The target is a C-type lectin domain-containing protein from Mytilus.

Target sequence: MFGLHQFTVLVVICYLFGSASSRSCGDGWVERYGRCYHFSRFSTHFFAAMYYCKRIGGALVEIDGSHEYLTVTNLAKAIYFPDFFIGLTDIYSKGVWLKAKSLDFQRYFKWSPGEPSYGDQDCVQVYRFDSKMDNVRCTKNRHFVCEK

Starting minibinder: NEFEELLEELKSNEEGAYEILKKYIELAREHFKSENLVKFLLFQFAAEADVDAKTADDVLEEVKEAEEKQ

Co-folded model of the target and the binder:
């Protein structure tokens, strides 16, 4: 230790590099408002999408509210991103929408007109033409967005 | 329980992963009627044991083909 000079230098170094070390997104991730998002480079079914997000250190994006939803959908629009899965499903109990990793009840929704559809459509995508939520079969091949 | 035994087997025997995943699907189908839930559990099981998602996909394709040949 450790005089005041050493402590001050450590604090300044941490402060100068704190944003980089406190929330390092890394290659392939886009930082917005303290969160990291990965826009997939390929399409697959919902269950493999969950797997791939986990392998790169994240999870399918779980939308906490309108601000995050707008952030994600504006990023997607900016790069002309195709239809993509988000971390939202009712596979455990039909009509009960849960966040796919945390299993918390979803509270924010932005459904396309006429959605959610009844039937074997237990997984949620963002539809690229209206940037709204649409439930689809979990076996559909879609791009996906991860968060960390 | 039987799921935990398969997980330990999968973690200890990477060369047998394909066959262990097949056993896992059969076991999950004995307990759950929803195919989406069975698929969800399969991929969670593979992820927990650090098994490639392609191996899980290949197992699903084999099971689908076997059902179609009935």
């Amino acid at each position: 230790m450790f005089g005041l000079h050493q402590f001050t230098v450590l604090v300044v170094i941490c402060y100068l590099f704190g944003s980089a070390s406190s929330r390092s997104c890394g290659d392939g991730w886009v930082e917005r408002y303290g969160r990291c998002y990965h826009f997939s480079r390929f399409s697959t079914h919902f269950f493999a999408a969950m797997y791939y997000c986990k392998r790169i250190g994240g999870a399918l994006v779980e939308i906490d509210g309108s601000h995050e939803y707008l952030t994600v959908t504006n990023l997607a629009k900016a790069i002309y991103f195709p239809d993509f899965f988000i971390g939202l499903t009712d596979i455990y109990s039909k009509g009960v929408w849960l966040k796919a990793k945390s299993l918390d009840f979803q509270r924010y929704f932005k459904w396309s007109p006429g959605e959610p559809s009844y039937g074997d459509q237990d997984c949620v995508q963002v539809y690229r033409f209206d940037s709204k939520m649409d439930n689809v079969r979990c076996t559909k091949n879609r791009h996906f967005v991860c968060e960390k | 329980n039987e799921f935990e035994e398969l997980l330990e087997e999968l973690k200890s025997n990477e060369e047998g992963a394909y066959e262990i995943l097949k056993k896992y699907i059969e076991l999950a189908r004995e307990h759950f009627k929803s195919e989406n839930l069975v698929k969800f559990l399969l991929f969670q099981f593979a992820a927990e044991a650090d098994v490639d998602a392609k191996t899980a996909d290949d197992v699903l394709e084999e099971v689908k083909e076997a059902e179609e040949k009935q």

Every structure here, like the effect of every swap, is computed rather than measured.

Problem: The binder's F43 rests against the target's H45, F47 and A48. With F43→L, is binding tightened or loosened?

Solution: Greatly loosened, the prediction says. The mutant has no reliable placement on the target, perhaps because leucine cannot cover this patch as a broad, flat ring does. The starting design remains our template, the best so far, which only a better mutant replaces.

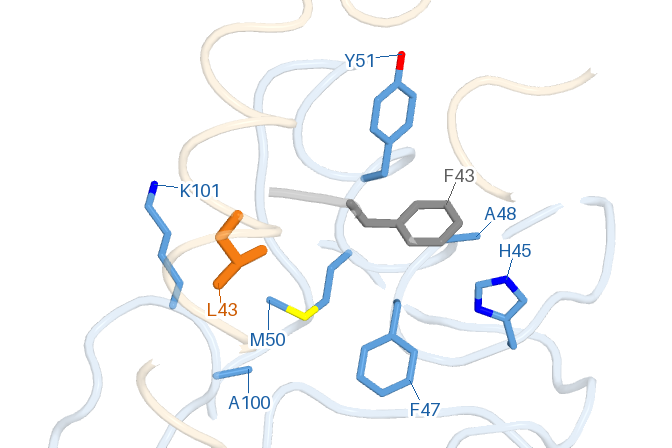
F43→L near target H45, F47 and A48, with the old side chain gray, the new one orange and target residues blue. Each close-up shows one of several predicted models, with close polar atoms joined by dashes; only those that persist from model to model count as bonds in the text.

Problem: One helical turn from F43 and its patch of target H45, F47 and A48, the binder's A47 meets target Y51. Do F43→Y and A47→V make the binder stick better?

Solution: No, predicted binding is far worse, and no convincing complex forms. Both swaps add bulk, a hydroxyl and a branch, so crowding is plausible at either site.

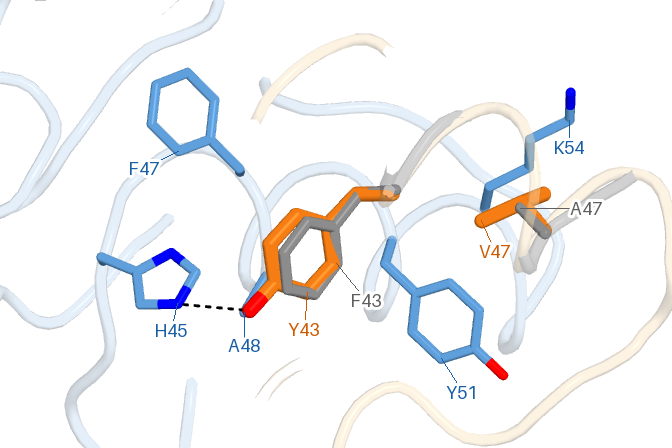
F43→Y and A47→V beside target H45, F47, A48 and Y51.

Problem: Binder Y18 has no lasting contact with the target, while D50, in a loop, forms a salt bridge with target R55. Do Y18→E and D50→E weaken or strengthen the grip?

Solution: They strengthen the modelled grip, and both enter the template. E50 only grazes R55, but binder E48 gains a salt bridge to target K54. That pairing may suit the interface better, though an indirect effect of E18 is also possible.

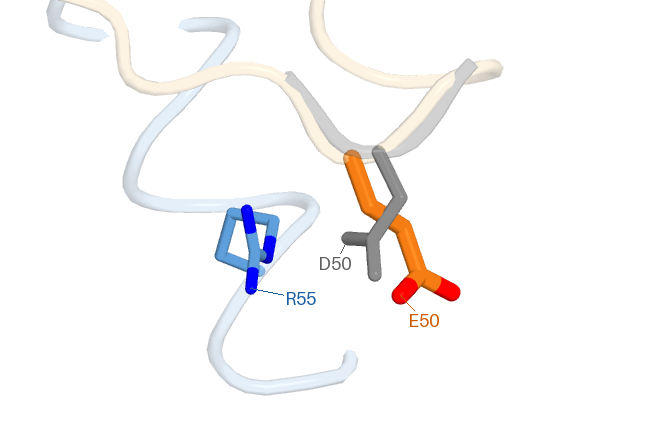
D50→E beside target R55.

Problem: Binder N36 touches target F47 and I91 and hydrogen-bonds to D120 and D122. Binder L37 meets target Y92, and F43 covers target H45, F47 and A48. Could N36→V, L37→M and F43→Y give a tighter hold?

Solution: No, a much looser hold is expected, with no dependable docking. Valine cannot make asparagine's side-chain hydrogen bonds, and F43→Y has now appeared in two poor mutants, so both are suspects.

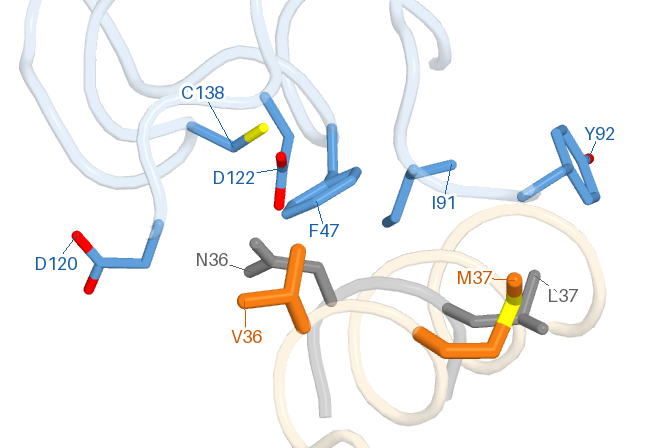
N36→V and L37→M near target F47, I91, Y92, D120 and D122.

Problem: Binder N36 hydrogen-bonds to target D120 and D122, K39 lies along target F47, and D57 hydrogen-bonds to target H45. With N36→D, K39→R and D57→Q, does binding tighten or loosen?

Solution: It loosens sharply in the prediction, which cannot settle on a bound position. An aspartate at 36 would face two target aspartates, making repulsion a likely contributor, although the other swaps may also hurt.

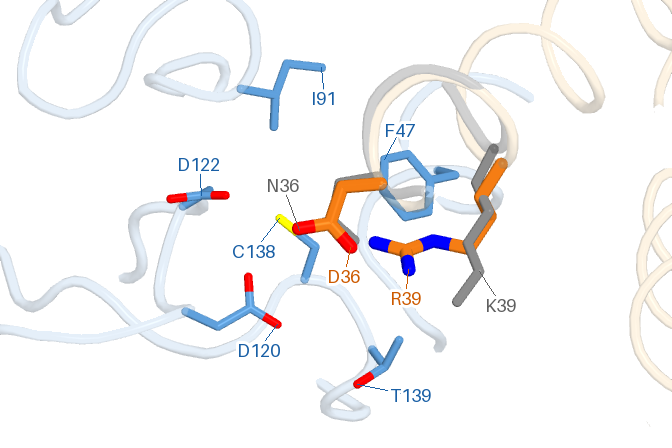
N36→D and K39→R near target F47, D120 and D122.

Problem: Binder A46 just brushes target Y51. Binder A53 nestles against target Y51 and Y52, with a backbone hydrogen bond to Y51. Do A46→N and A53→G help the binder stick?

Solution: No, computed binding is much worse, and the binder's placement becomes uncertain. Glycine removes the methyl group facing the tyrosines and tends to destabilize helices, which could explain the loss. The larger, polar N46 may share the blame.

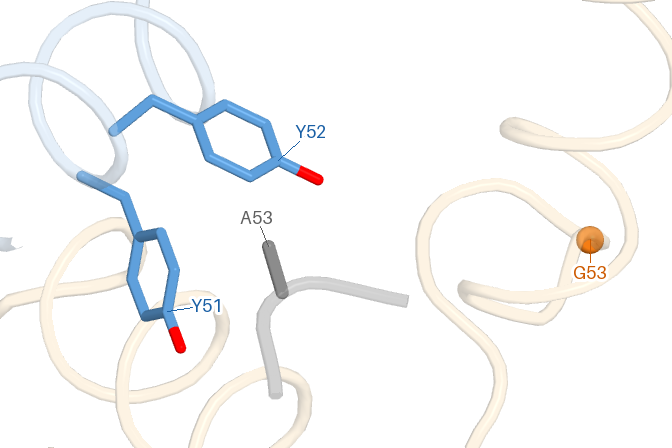
A53→G beside target Y51 and Y52.

Problem: Binder D52 skims target Y51, and its neighbour A53 contacts both target Y51 and Y52. Do D52→E and A53→L strengthen the grip or weaken it?

Solution: They weaken the predicted grip severely. E52 still only skims Y51. L53 keeps the packing and backbone bond with Y51 and reaches target A48, but loses Y52. Leucine may be too long to sit well against both rings, though it is not tested alone.

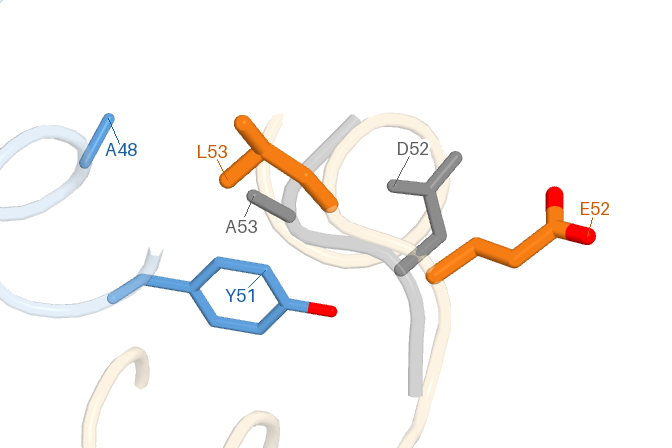
D52→E and A53→L near target A48 and Y51.

Problem: Binder N36 sits against target F47 and I91 while bonding to D120 and D122, and binder F43 covers target H45, F47 and A48. Could N36→Y and F43→N tighten the hold?

Solution: No, the modelled hold is far looser, and no trustworthy complex emerges. A bulky ring replaces a compact hydrogen bonder, while a small amide replaces a hydrophobic ring. Either could be a mismatch for its site.

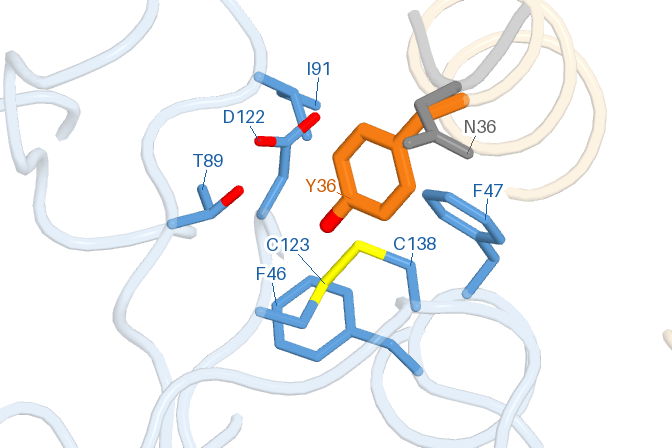
N36→Y among target F47, I91, D122 and C138.

Problem: Binder L37 leans on target Y92, while Q44 hardly reaches target M50 and K54. With L37→V and Q44→D, is binding tighter or looser?

Solution: Tighter, by the look of the prediction, so both join the template. V37 touches target I91 as well as Y92, and D44 forms a salt bridge with K54. Binder F40 trades target Y92 for A100, binder F43 and A46 settle against target Y51, and N36 loses its bond to target D120. The new charge pair and extra packing probably outweigh the losses.

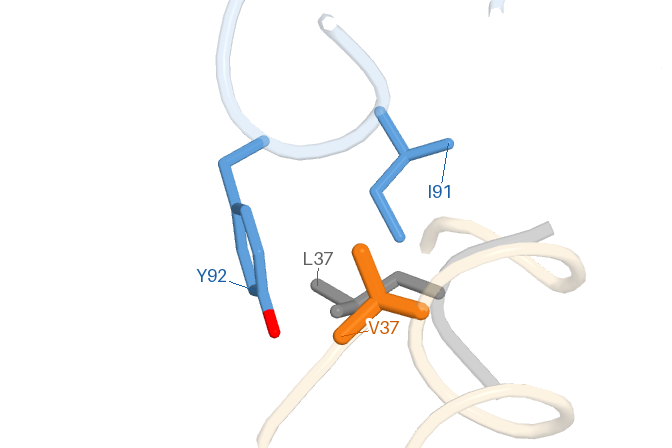
L37→V beside target I91 and Y92.

Problem: Binder L21 makes no regular target contact, while A53 sits against target Y51 and Y52. Do L21→M and A53→V make the binder stick better?

Solution: No, predicted binding stays roughly where it was, and the template is unchanged. V53 keeps both tyrosines and the backbone bond and adds target A48, while binder F43 loses Y51. Valine seems to fit without adding much.

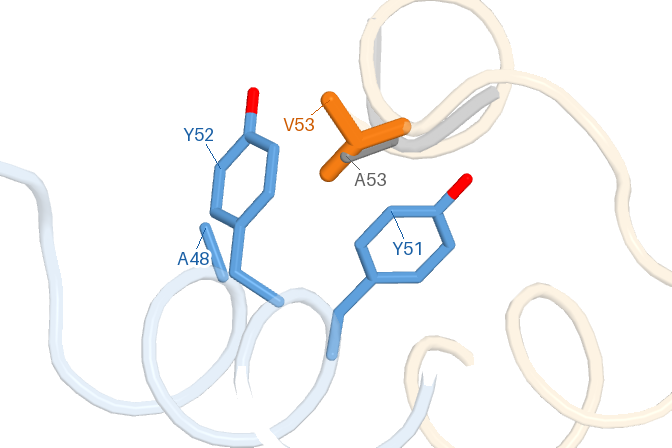
A53→V near target A48, Y51 and Y52.

Problem: Binder K39 lies against target F47, and D57 hydrogen-bonds to target H45. Do K39→Q and D57→Q weaken or strengthen the grip?

Solution: They weaken the computed grip greatly. The contacts do not explain it: both glutamines keep the old partners, and binder N36 even picks up a hydrogen bond to target D122. Each swap removes a charge, which might matter for attraction to the target or for the binder's own fold.

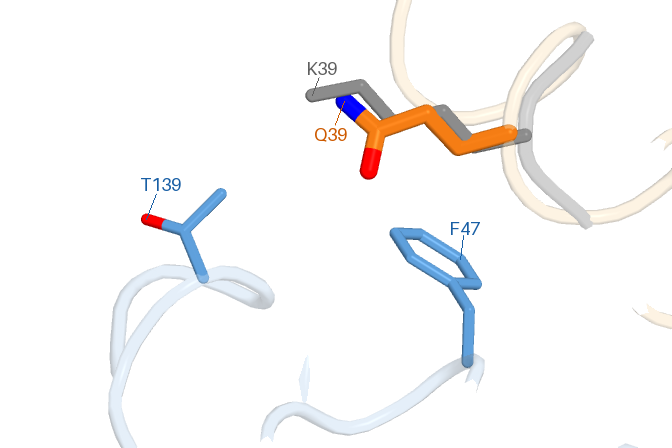
K39→Q beside target F47 and T139.

Problem: Binder F43 now contacts target H45, F47, A48 and Y51, and D44 pairs with target K54. Could F43→M and D44→W give a tighter hold?

Solution: No, the expected hold is much looser. W44 spreads over target M50, K54 and K101, and some contacts appear elsewhere, but the salt bridge from 44 is gone. Binder M43 and D57 both lose H45, and A53 loses target Y52. The added surface apparently cannot repay those specific interactions.

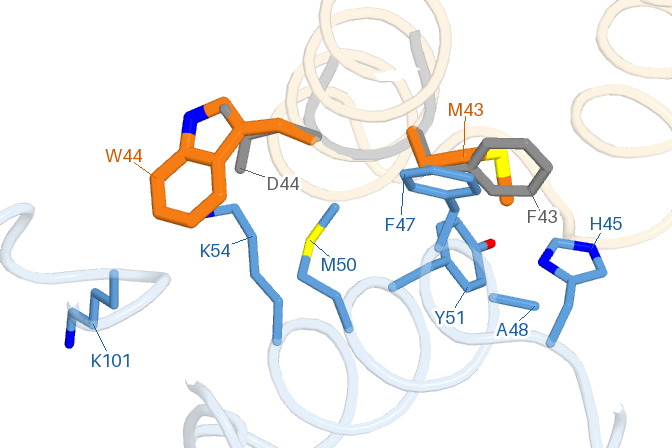
F43→M and D44→W near target H45, F47, M50, K54 and K101.

Problem: Binder A53 presses on target Y51 and Y52 and makes a backbone bond to Y51. With A53→V alone, is binding tightened or loosened?

Solution: Seemingly neither, in the prediction, so the template keeps alanine. Valine again preserves those contacts and adds target A48. With the swap isolated, we can see that an extra contact need not make a better design.

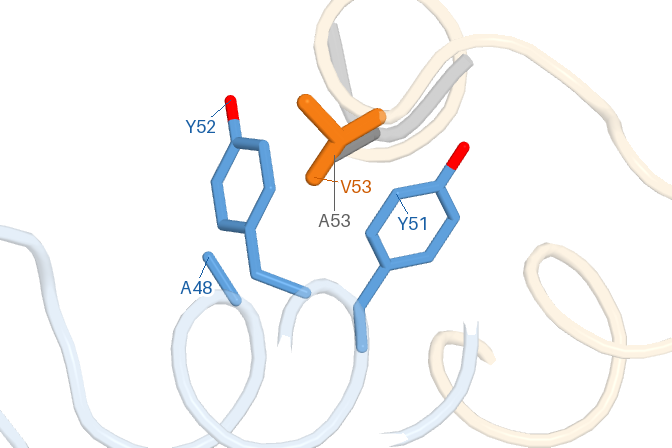
A53→V against target A48, Y51 and Y52.

Problem: Binder E14 lies in a loop and has no consistent contact with the target. Does E14→P make the binder stick better?

Solution: Yes, it improves predicted binding, and P14 goes into the template. Proline makes no lasting target contact either, so the interface offers no explanation. Its ring restricts the backbone and may steady the loop, helping to hold the helices in place.

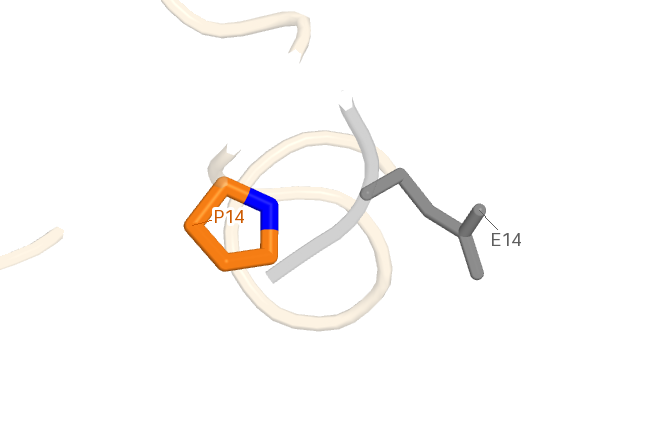
E14→P, with no target residue close enough to be drawn.

Problem: Binder S34, in a loop, lightly brushes target I91, while A47 is now tucked against target Y51, K54 and R55. Do S34→D and A47→T strengthen or weaken the grip?

Solution: They weaken it badly in the prediction, leaving no reliable bound arrangement. Threonine branches close to the backbone, like the valine tried at 47, so this spot may have room only for something small. Neither was tested alone, and the new charge at 34 could also matter.

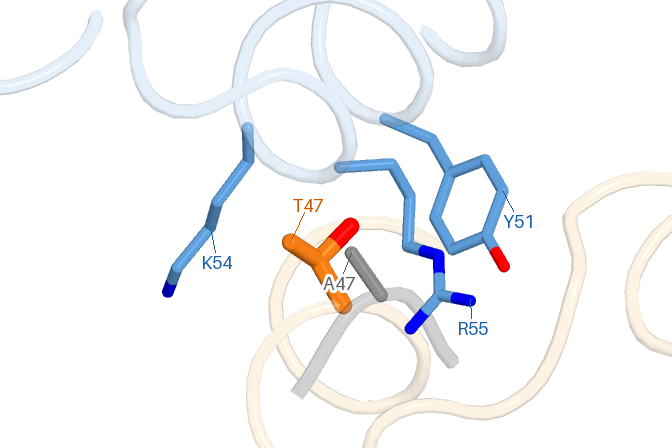
A47→T beside target Y51, K54 and R55.

Problem: Binder F32 and F45 have no persistent target contacts, and A53 meets target Y51 and Y52. Could F32→Y, F45→A and A53→V tighten the hold?

Solution: Yes, the modelled hold is tighter, and the template takes all three. Y32 grazes target Y92, A45 stays off the interface, and V53 adds target A48. Binder N36 gains target C138, while F43 loses Y51. Since A53→V was neutral on an earlier template, the benefit probably involves position 32 or 45, perhaps through the binder's own packing.

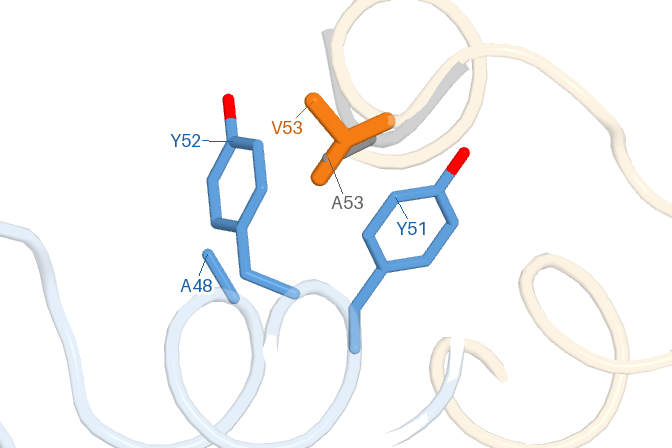
A53→V alongside target A48, Y51 and Y52.

Problem: Binder E50 rests on target R55, V51 makes a backbone hydrogen bond to target Y51, and D57 bonds to target H45. With E50→R, V51→I and D57→A, does binding tighten or loosen?

Solution: It is predicted to loosen drastically, with no clear docking position. Arginine would bring positive charge next to R55, and alanine cannot make the side-chain bond to H45. Either could be responsible, and the part played by I51 is unknown.

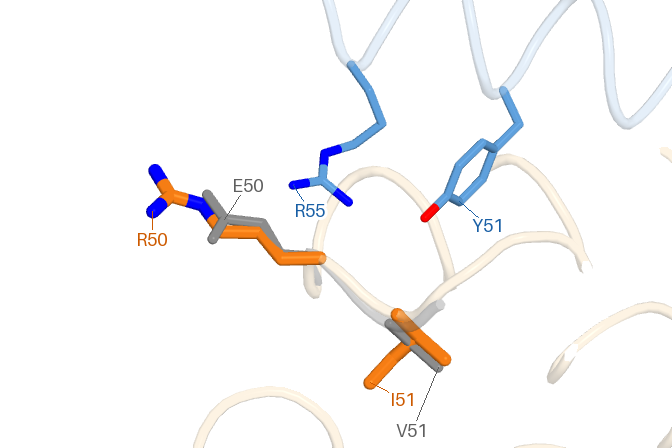
E50→R and V51→I near target Y51 and R55.

Problem: Binder V37 touches target I91 and Y92, and E48 lies against target K54 in a salt bridge. Do V37→I and E48→Q make the binder stick better?

Solution: No, computed binding is far worse. I37 keeps both partners, but Q48 scarcely reaches K54. Binder F40 also loses target A100, and A47 loses target R55. The missing salt bridge is the likelier cause, though the bulkier I37 might nudge the helix.

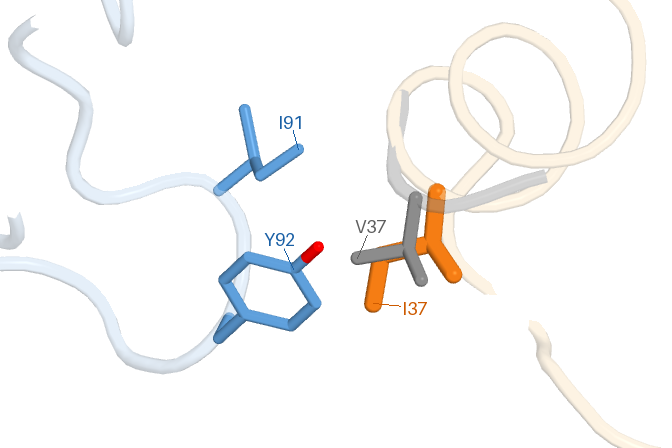
V37→I beside target I91 and Y92.

The best design carries E14→P, Y18→E, F32→Y, L37→V, Q44→D, F45→A, D50→E and A53→V. It is predicted to bind far better than the starting design, with a confidently modelled interface.

Final sequence: NEFEELLEELKSNPEGAEEILKKYIELAREHYKSENVVKFLLFDAAAEAEVDVKTADDVLEEVKEAEEKQ

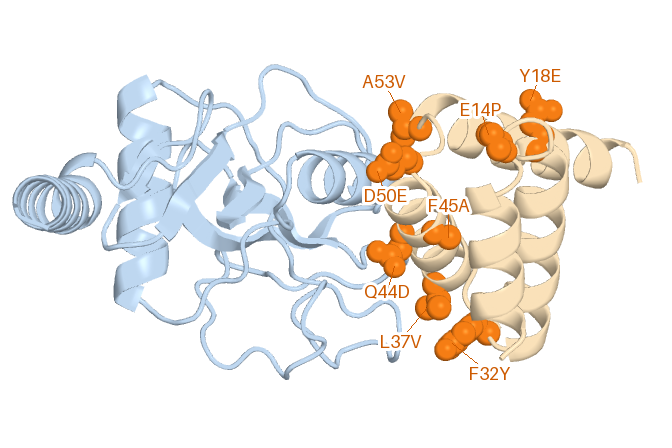
The final complex, with the target pale blue, the binder pale orange and side chains that differ from the start as orange spheres.

So what does this target want? The predictions favor a helix that lays hydrophobic side chains across it: binder V37 on target I91 and Y92, F40 on target F47, M50, I91 and A100, and F43 on target H45, F47 and A48. Around target Y51 they favor compact binder residues, with alanine at 46 and 47, alanine or valine at 53, and backbone hydrogen bonds from 51 and 53.

Polar partners frame that core. The favored binder offers the acids D44 and E48 to target K54, E50 to target R55, D57 to target H45 and the amide of N36 to target D122, while K39 lies along target F47. Away from the interface, proline at binder position 14 helps.

The warnings come mostly from combined swaps, so they are less certain individually. The predictions argue against replacing binder F43 or N36, branching at 47, glycine or leucine at 53, a positive charge at 50, and removing the charges at 39, 44, 48 or 57.